An exposed patch of greasy side chains edged by charges poses an awkward chemical problem: a binder has to cover the hydrocarbon without stranding a polar group away from water. The site here, on a bacterial 8-oxo-dGTP diphosphatase, was of that kind. Its strands carried isoleucine, valine and phenylalanine alongside glutamate and arginine, with helices and loops nearby.

The target sequence: MIDVAAGVIIHNGKILIARRKVPGFSDEMWEFPGGKIRTGETPEQCLVREIREELDMEVEVIGFIGESIYKYPNRTIRLLAYVVRWLDGEPRLKDHSAVSWVSPDALDKYEFAPADVPIVRLIVESTNILSPKKANN

The starting binder, a 116-residue nanobody: QVQLVESGGGLVRTGGSLRLSCAASGSNSNLVLVKWYRQAPGLQREWIATILFEGLEKYASSVEGRFTGSRENEETVYLYLNNLEPEDTAVYYCEVPAPPSSGSYWGQGTQVTVSS

Predicted complex (target, then binder):
């Protein structure tokens, strides 16, 4: 089982999603930014490192929101999802072909990597963009 | 290990107000996704609100406009219950996801009783 950390970066009521480049292959799926947790690394440390490396963003991990277990033919992925606050920097495309800031209700319009789908579902089912009282923080 | 404690329940008359709190303690006790539920006697537990960090909130239609969540700090979330009706009588619970398991932490509940 491979442990992966995923960051749900929230800014102005929208969530950052990224489409990963796959060298030599044109099928690209959307994901929450993140990566494999290294030996001796916490999920929070992993997210700060991966998001800095992949997107040039400085972030603060706020807390855990869910997990997903997905079985590929050759391995099992355990994705640990965290809410992440954007502190500094501007998103740059290094390992990704695109990024997008998406309202929670629009997330289901995107084709996500299988391991990310349960997190997308959690967010969509847990948030209601039609609530008129939640426009500000 | 996170421990959740709901408080703020009580007895009020129709039209009254209460403030419930969901307070967390223990390691890694930051509250970023809190769900509120209620259960009246003999009924199934009903989801009523979700409070996600940075102002993303969702409410069940039965309470929208009357109940409002807020975040006091990283360890405490409030649910303001306004314009209460007898149908709001229930035990109110908060739920928080439990890493790295698929489970959740739940509080023991706080009783809200609304008299006519």
């Amino acid at each position: 089982m491979i442990d992966v950390a995923a960051g749900v970066i929230i800014h102005n009521g929208k969530i950052l999603i990224a489409r990963r480049k796959v060298p030599g292959f044109s099928d690209e799926m959307w994901e929450f930014p993140g990566g494999k947790i290294r030996t001796g690394e916490t999920p929070e440390q992993c997210l700060v490192r991966e998001i800095r490396e992949e997107l040039d963003m400085e972030v603060e991990v706020i807390g855990f929101i869910g997990e997903s277990i997905y079985k590929y033919p050759n391995r099992t992925i355990r994705l640990l999802a965290y809410v992440v606050r954007w502190l500094d920097g501007e998103p740059r495309l290094k390992d990704h072909s695109a990024v997008s800031w998406v309202s929670p209700d629009a997330l289901d319009k995107y084709e996500f990597a299988p391991a990310d789908v349960p997190i997308v579902r959690l967010i969509v089912e847990s948030t209601n963009i039609l609530s008129p009282k939640k426009a500000n923080n | 290990q996170v421990q959740l404690v709901e408080s703020g329940g009580g007895l009020v008359r129709t039209g009254g107000s209460l403030r419930l709190s969901c307070a967390a303690s223990g390691s890694n006790s930051n509250l970023v996704l809190v769900k509120w539920y209620r259960q009246a006697p003999g009924l199934q537990r009903e989801w009523i609100a979700t409070i996600l960090f940075e102002g993303l909130e969702k409410y069940a239609s039965s309470v929208e406009g009357r109940f409002t969540g807020s975040r006091e700090n990283e360890e405490t979330v409030y649910l303001y219950l306004n314009n209460l009706e007898p149908e709001d009588t229930a035990v109110y619970y908060c739920e928080v996801p439990a890493p790295p398991s698929s489970g959740s932490y739940w509080g023991q509940g706080t009783q809200v009783t609304v008299s006519s």

Numbering runs sequentially along each chain, not by an antibody scheme. Every structure and every effect on binding described here was computed, not measured. Each candidate was made from, and compared with, the best design up to that point, the parent. The starting nanobody could not be placed on the target with confidence.

The first candidate carried T50H in CDR2. On this prediction, the edit made binding essentially no different. Exchanging a small hydroxyl-bearing side chain for an imidazole ring left the nanobody without a dependable pose, so there were no contacts to interpret. The parent stayed.

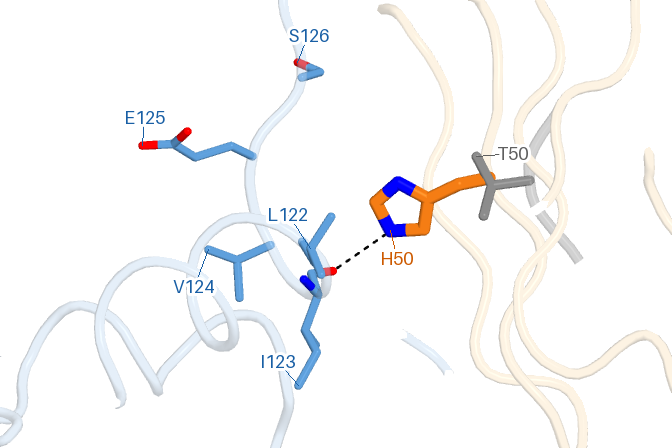
T50H near target residues L122 to S126, with the old side chain in gray, the new one in orange and the target's residues in blue. Only one of the repeated predictions is pictured each time, with dashes for its possible hydrogen bonds; a bond that most other predictions lack is treated as absent in the text.

Next came F53Y in CDR2 with P99G in CDR3. The predicted consequence was greatly strengthened binding. A credible pose appeared, in which Y53 lay against the target's I10, I62 and V83 and hydrogen-bonded to its R85, a natural setting for a ring with a polar tip. G99 only grazed the target's F64, although replacing proline with glycine frees the backbone and may have let CDR3 settle differently. This candidate alone could not divide the credit. It became the parent.

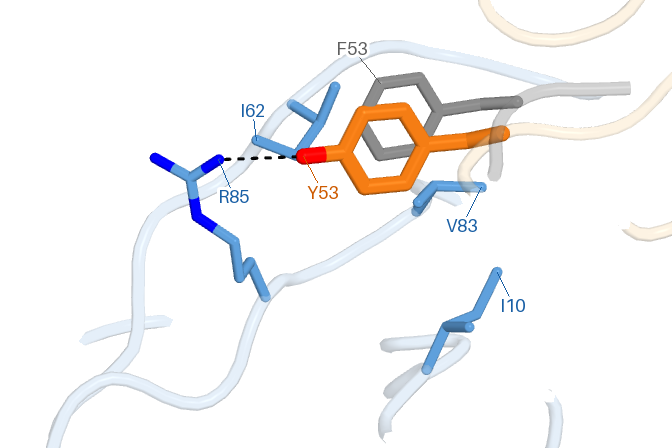
F53Y with the target's I10, I62, V83 and R85.

K35F in CDR1 was then paired with K58I in CDR2. Carrying both, the binder was expected to attach less firmly. F35 rested on the target's L122, which the lysine had hardly reached. I58 lay against the target's I123 and V124, whereas K58 had met V124 and E125 and formed a salt bridge with D105. The binder's S101 also gained a hydrogen bond to the target's E67. Removing two positive charges beside an acidic rim may have cost more than the new packing returned, and neither edit was kept.

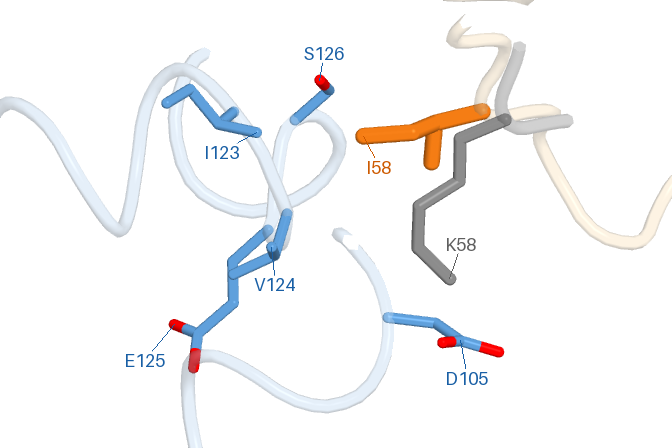
K58I with the target's D105 and I123 to S126.

The following candidate had S101P in CDR3. Put simply, the edit made the modelled binder stick less tightly. Serine had hydrogen-bonded to the target's E67 through its backbone and had also bonded to R78. Proline, with neither an amide hydrogen nor a hydroxyl, merely brushed E67. The pose shifted, and the binder's P97 and P100 came away from the target's I65 and F64, respectively. Serine's polar contacts had probably helped hold the loop in register, and it was retained.

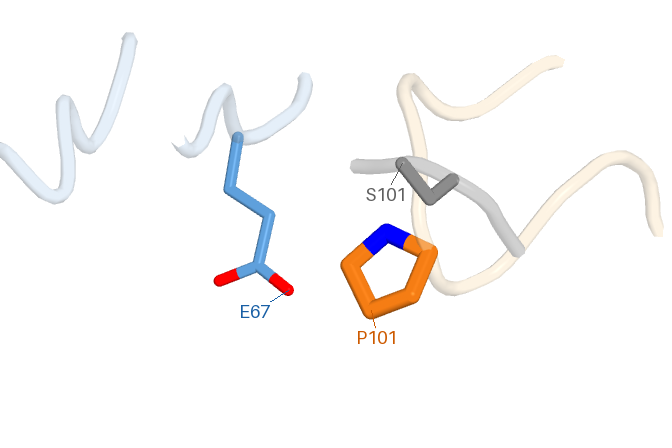
S101P beside the target's E67, with the old binder laid onto the new pose.

Two CDR3 edits, P97L and P100Y, were tried together. On this prediction, they made binding much weaker. In the parent, P97 had sat on the target's F64 and I65, and P100 on F64 and L80. With the replacements, no reliable pose remained. Proline both supplies a compact nonpolar surface and restrains the backbone, so larger, more flexible residues may have spoiled the fit or the loop's shape. Both prolines stayed.

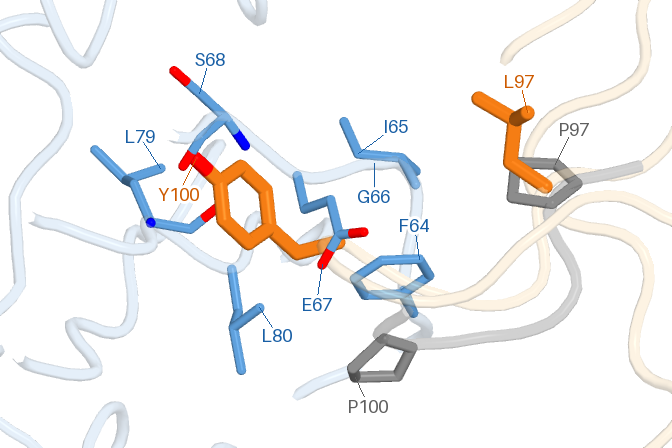
P97L and P100Y near the target's F64 to S68, L79 and L80, with the variant laid onto the earlier design's pose.

Y53F restored the original CDR2 residue. Its computed consequence was preserved binding. Phenylalanine gave up the contact with the target's I10 and the hydrogen bond to R85, but packed against I62, V83 and R85 itself, while the binder's E54 gained a salt bridge to R85. The hydroxyl therefore looked dispensable. This candidate also differed from the starting nanobody only by P99G, which pointed to that glycine as the main source of the earlier gain. The parent kept Y53.

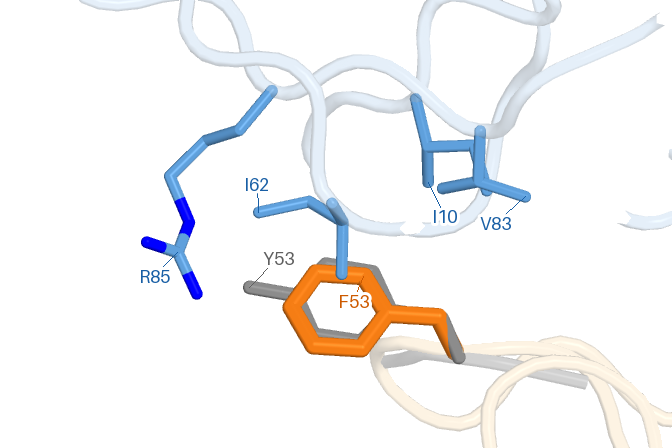
Y53F with the target's I10, I62, V83 and R85.

With S101K in CDR3, the binder was predicted to attach less firmly. Lysine kept the backbone hydrogen bond to the target's E67 and reached D3 for a salt bridge, but the pose shifted. Where serine had hydrogen-bonded to the target's R78, lysine lay against it, bringing two positive charges together. That repulsion may have offset the salt bridge. Both replacements at this position had lost the bond to R78, suggesting that a small polar residue suited it, and serine stayed.

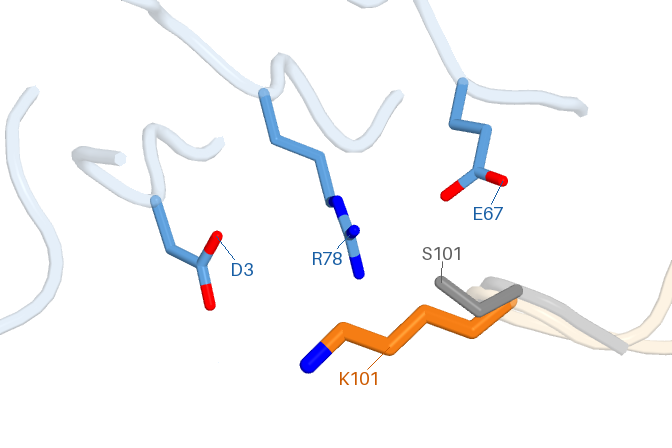
S101K with the target's D3, E67 and R78.

V32F in CDR1 was next combined with Y53F. In short, the pair was expected to make the binder stick far less tightly. V32 had nestled among the target's I62, G63, I65 and V83, next to the patch covered by Y53, and the candidate had no trustworthy pose. Since Y53F had been tolerated alone, V32F was the likely cause: a phenyl ring was probably too bulky for a hollow that valine already filled. The pair was dropped.

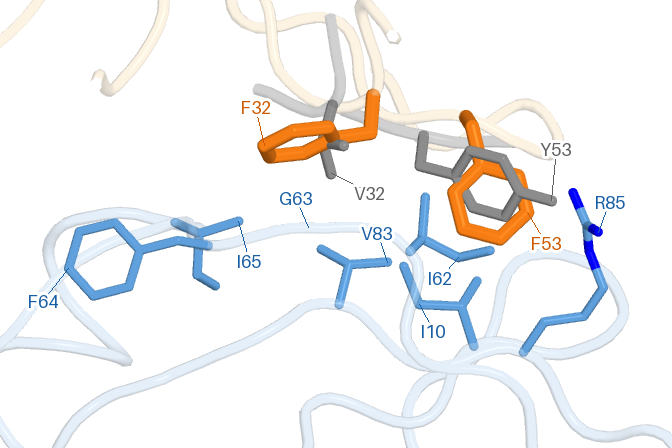
V32F and Y53F with the target's I10, I62 to I65, V83 and R85.

Another candidate carried P100V in CDR3. On this prediction, binding became weaker. Proline had covered the target's F64 and L80, whereas valine just skimmed E67. As the pose shifted, the binder's P97 left the target's F64 and I65, and its S101 lost the backbone bond to E67. New contacts from the binder's L33 and T50 to the target's S126, and from framework W47 to the target's I129, evidently did not compensate. Valine is similar in size to proline, so the ring's shape and backbone restraint probably mattered. P100 was retained.

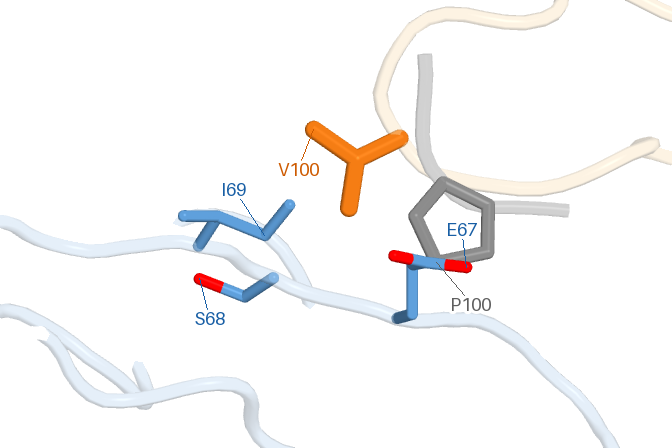
P100V near the target's E67, S68 and I69, with the old binder laid onto the new pose.

N30D in CDR1 came with K58W in CDR2, and the modelled consequence was roughly unchanged binding. Aspartate lost asparagine's hydrogen bond to the backbone of the target's I62 and found no lasting partner. Tryptophan gave up the salt bridge to the target's D105, but spread over P104, I123 and V124 and hydrogen-bonded to the backbone of the latter two. The binder's K35 meanwhile paired with the target's E125. Gains and losses may have cancelled, but the D105 salt bridge was apparently not essential. The parent stood.

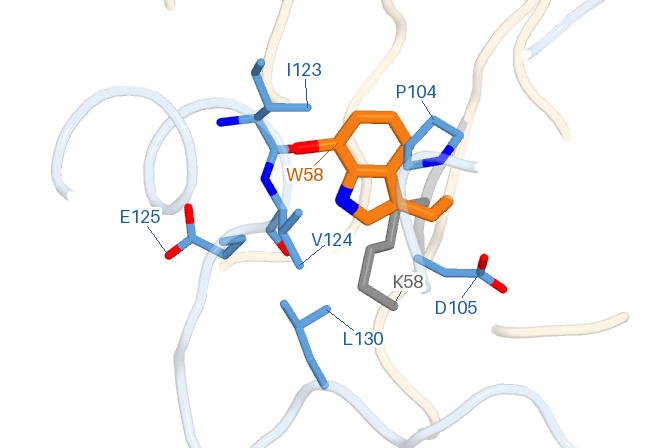
K58W with the target's P104, D105, I123 to E125 and L130.

Carrying N30D and L33I, both in CDR1, the binder was expected to attach about as firmly as the parent. D30 again lacked the bond to the target's I62 backbone. Leucine had spanned the target's I65 and L122, while isoleucine, branched closer to the backbone, touched only I65. Neither loss seemed costly, but neither edit was carried forward.

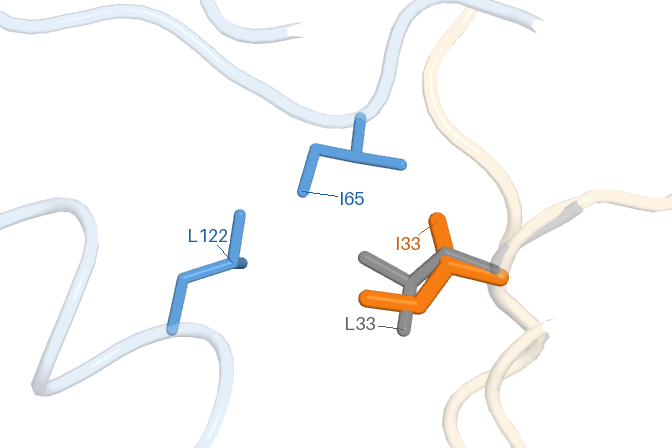
L33I with the target's I65 and L122.

Then came L56Y in CDR2. Put simply, it made the computed binder stick more tightly. Leucine had packed against the target's I10, G13, I15 and P104. In a shifted pose, tyrosine lay on P104 and D105 and hydrogen-bonded to D105. A ring that could cover a proline while offering a hydroxyl to a carboxylate plausibly suited this boundary between nonpolar and charged surface. This candidate became the parent.

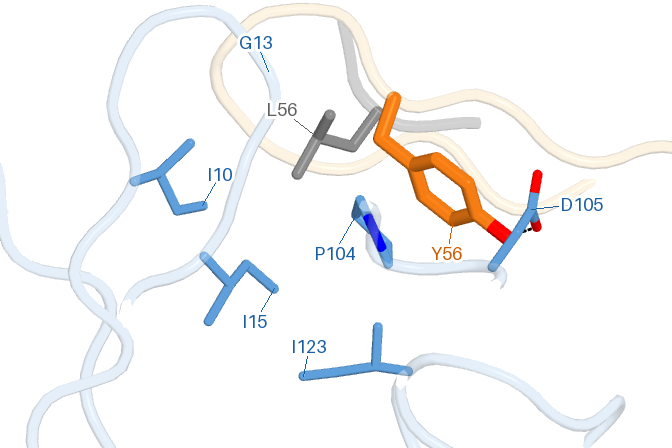
L56Y with the target's I10, G13, I15, P104, D105 and I123.

L33E in CDR1 was tried with K58Y in CDR2. On this prediction, the pair made binding far weaker. In the parent, L33 had rested on the target's I65 and K58 had hydrogen-bonded to the backbone of its V124; the candidate could no longer be positioned with confidence. A carboxylate against isoleucine was the more obvious suspect, particularly as position 58 had accepted tryptophan in an earlier parent, but the edits were not separated. Both were discarded.

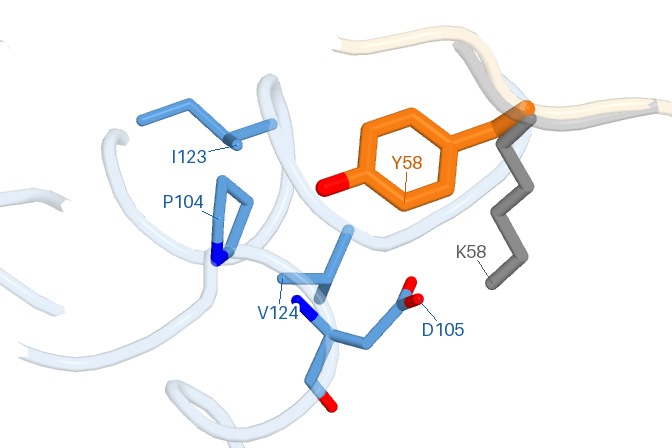
K58Y near the target's P104, D105, I123 and V124, with the variant laid onto the earlier design's pose.

S29F in CDR1 was paired with A98G in CDR3. The predicted consequence was strengthened binding. Neither serine nor phenylalanine at 29 made a persistent contact, nor had A98, and G98 only lightly touched the target's G66, E67 and L122. The binder's P100 gained packing on the target's E67. These contacts explained little. A second glycine may have eased the fit of CDR3, but neither edit could be credited alone. Both passed into the new parent.

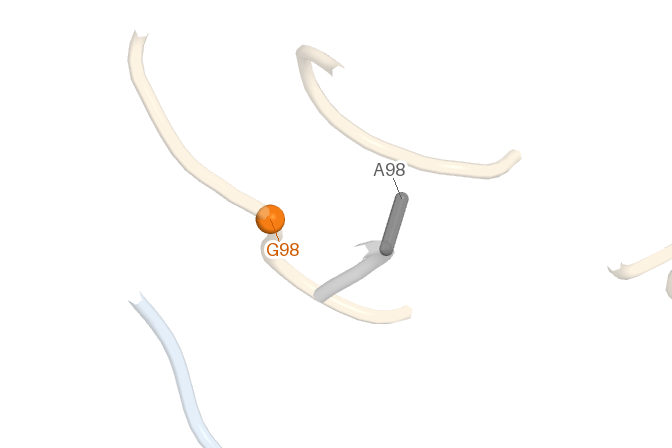
A98G, with the old binder laid onto the new pose and no target residue close enough to be drawn.

With L52N in CDR2 and P100I in CDR3, the binder was expected to attach much less firmly. L52 had covered the target's I10, and P100 now lay on its E67 and I69; after the edits, the model found no convincing pose. Asparagine put a polar amide where a hydrocarbon contact had been, and isoleucine removed the proline ring, whose replacement by valine had already hurt. Either could have contributed, and the parent was kept.

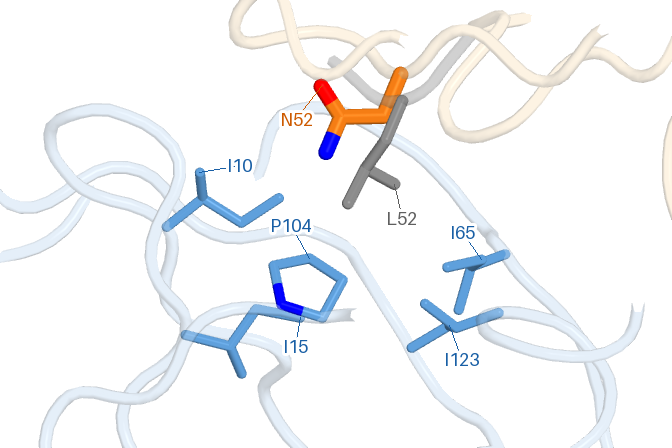
L52N near the target's I10, I15, I65, P104 and I123, with the variant laid onto the earlier design's pose.

L33M changed CDR1 alone. In plain terms, it made the modelled binder stick more tightly. Methionine touched the same target residues as leucine, I65 and L122. Elsewhere, the binder's N30 and P97 gained packing on the target's I62 and I65, respectively, while its P100 left E67. The flexible, unbranched side chain may have filled the space between strand and helix while letting its neighbours seat better. The edit was kept.

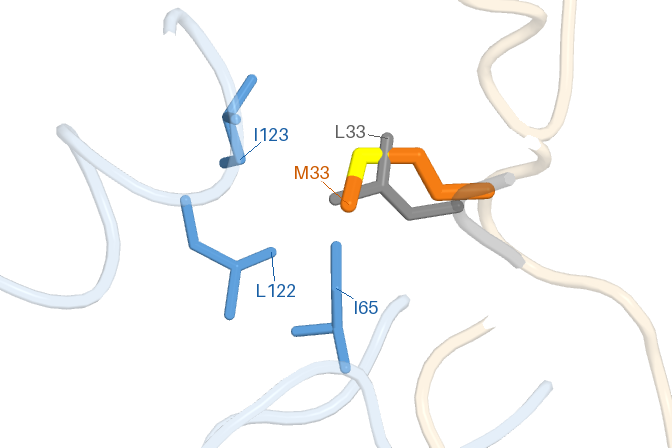
L33M with the target's I65, L122 and I123.

That candidate was the best overall, carrying S29F, L33M, F53Y, L56Y, A98G and P99G. It had a confidently modelled interface and was predicted to bind far better than the starting nanobody.

Its sequence: QVQLVESGGGLVRTGGSLRLSCAASGSNFNLVMVKWYRQAPGLQREWIATILYEGYEKYASSVEGRFTGSRENEETVYLYLNNLEPEDTAVYYCEVPGGPSSGSYWGQGTQVTVSS

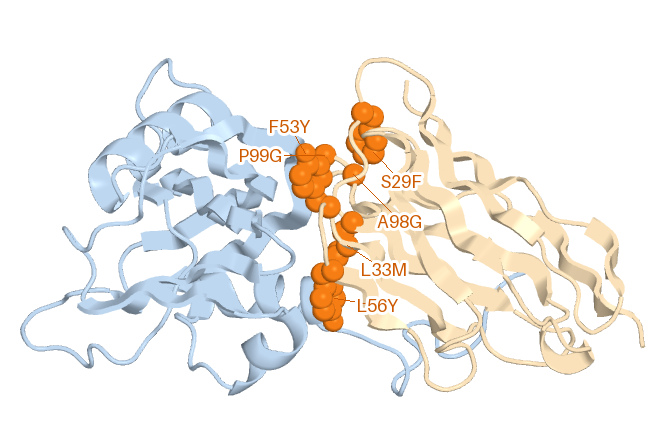
The final complex, with the target in pale blue, the binder in pale orange and the side chains that differ from the start as orange spheres.

For this target, the predictions favored close nonpolar cover of the strand residues I10, I62, F64, I65 and V83 and of the helical L122. On the binder, that meant a compact valine at 32, a flexible hydrophobe such as methionine at 33, leucine at 52, and either aromatic residue tried at 53. In CDR3 they favored prolines at 97 and 100 around glycines at 98 and 99, with the clearest evidence for G99 and P100, followed by a serine at 101 whose backbone bonded to the target's E67.

At the rim, the predictions favored tyrosine at 56 against the target's P104 and D105. The binder's K35 bonded to the backbone of the target's L122 and E125, and framework W47 rested on its S126, though neither was tested alone. The predictions argued against replacing P100, adding bulk at 32, or putting proline or a positive charge at 101, beside the target's R78. More tentatively, since these edits came in pairs, they discouraged a charge at 33, a polar residue at 52, and trading the lysines at both 35 and 58 for hydrophobes.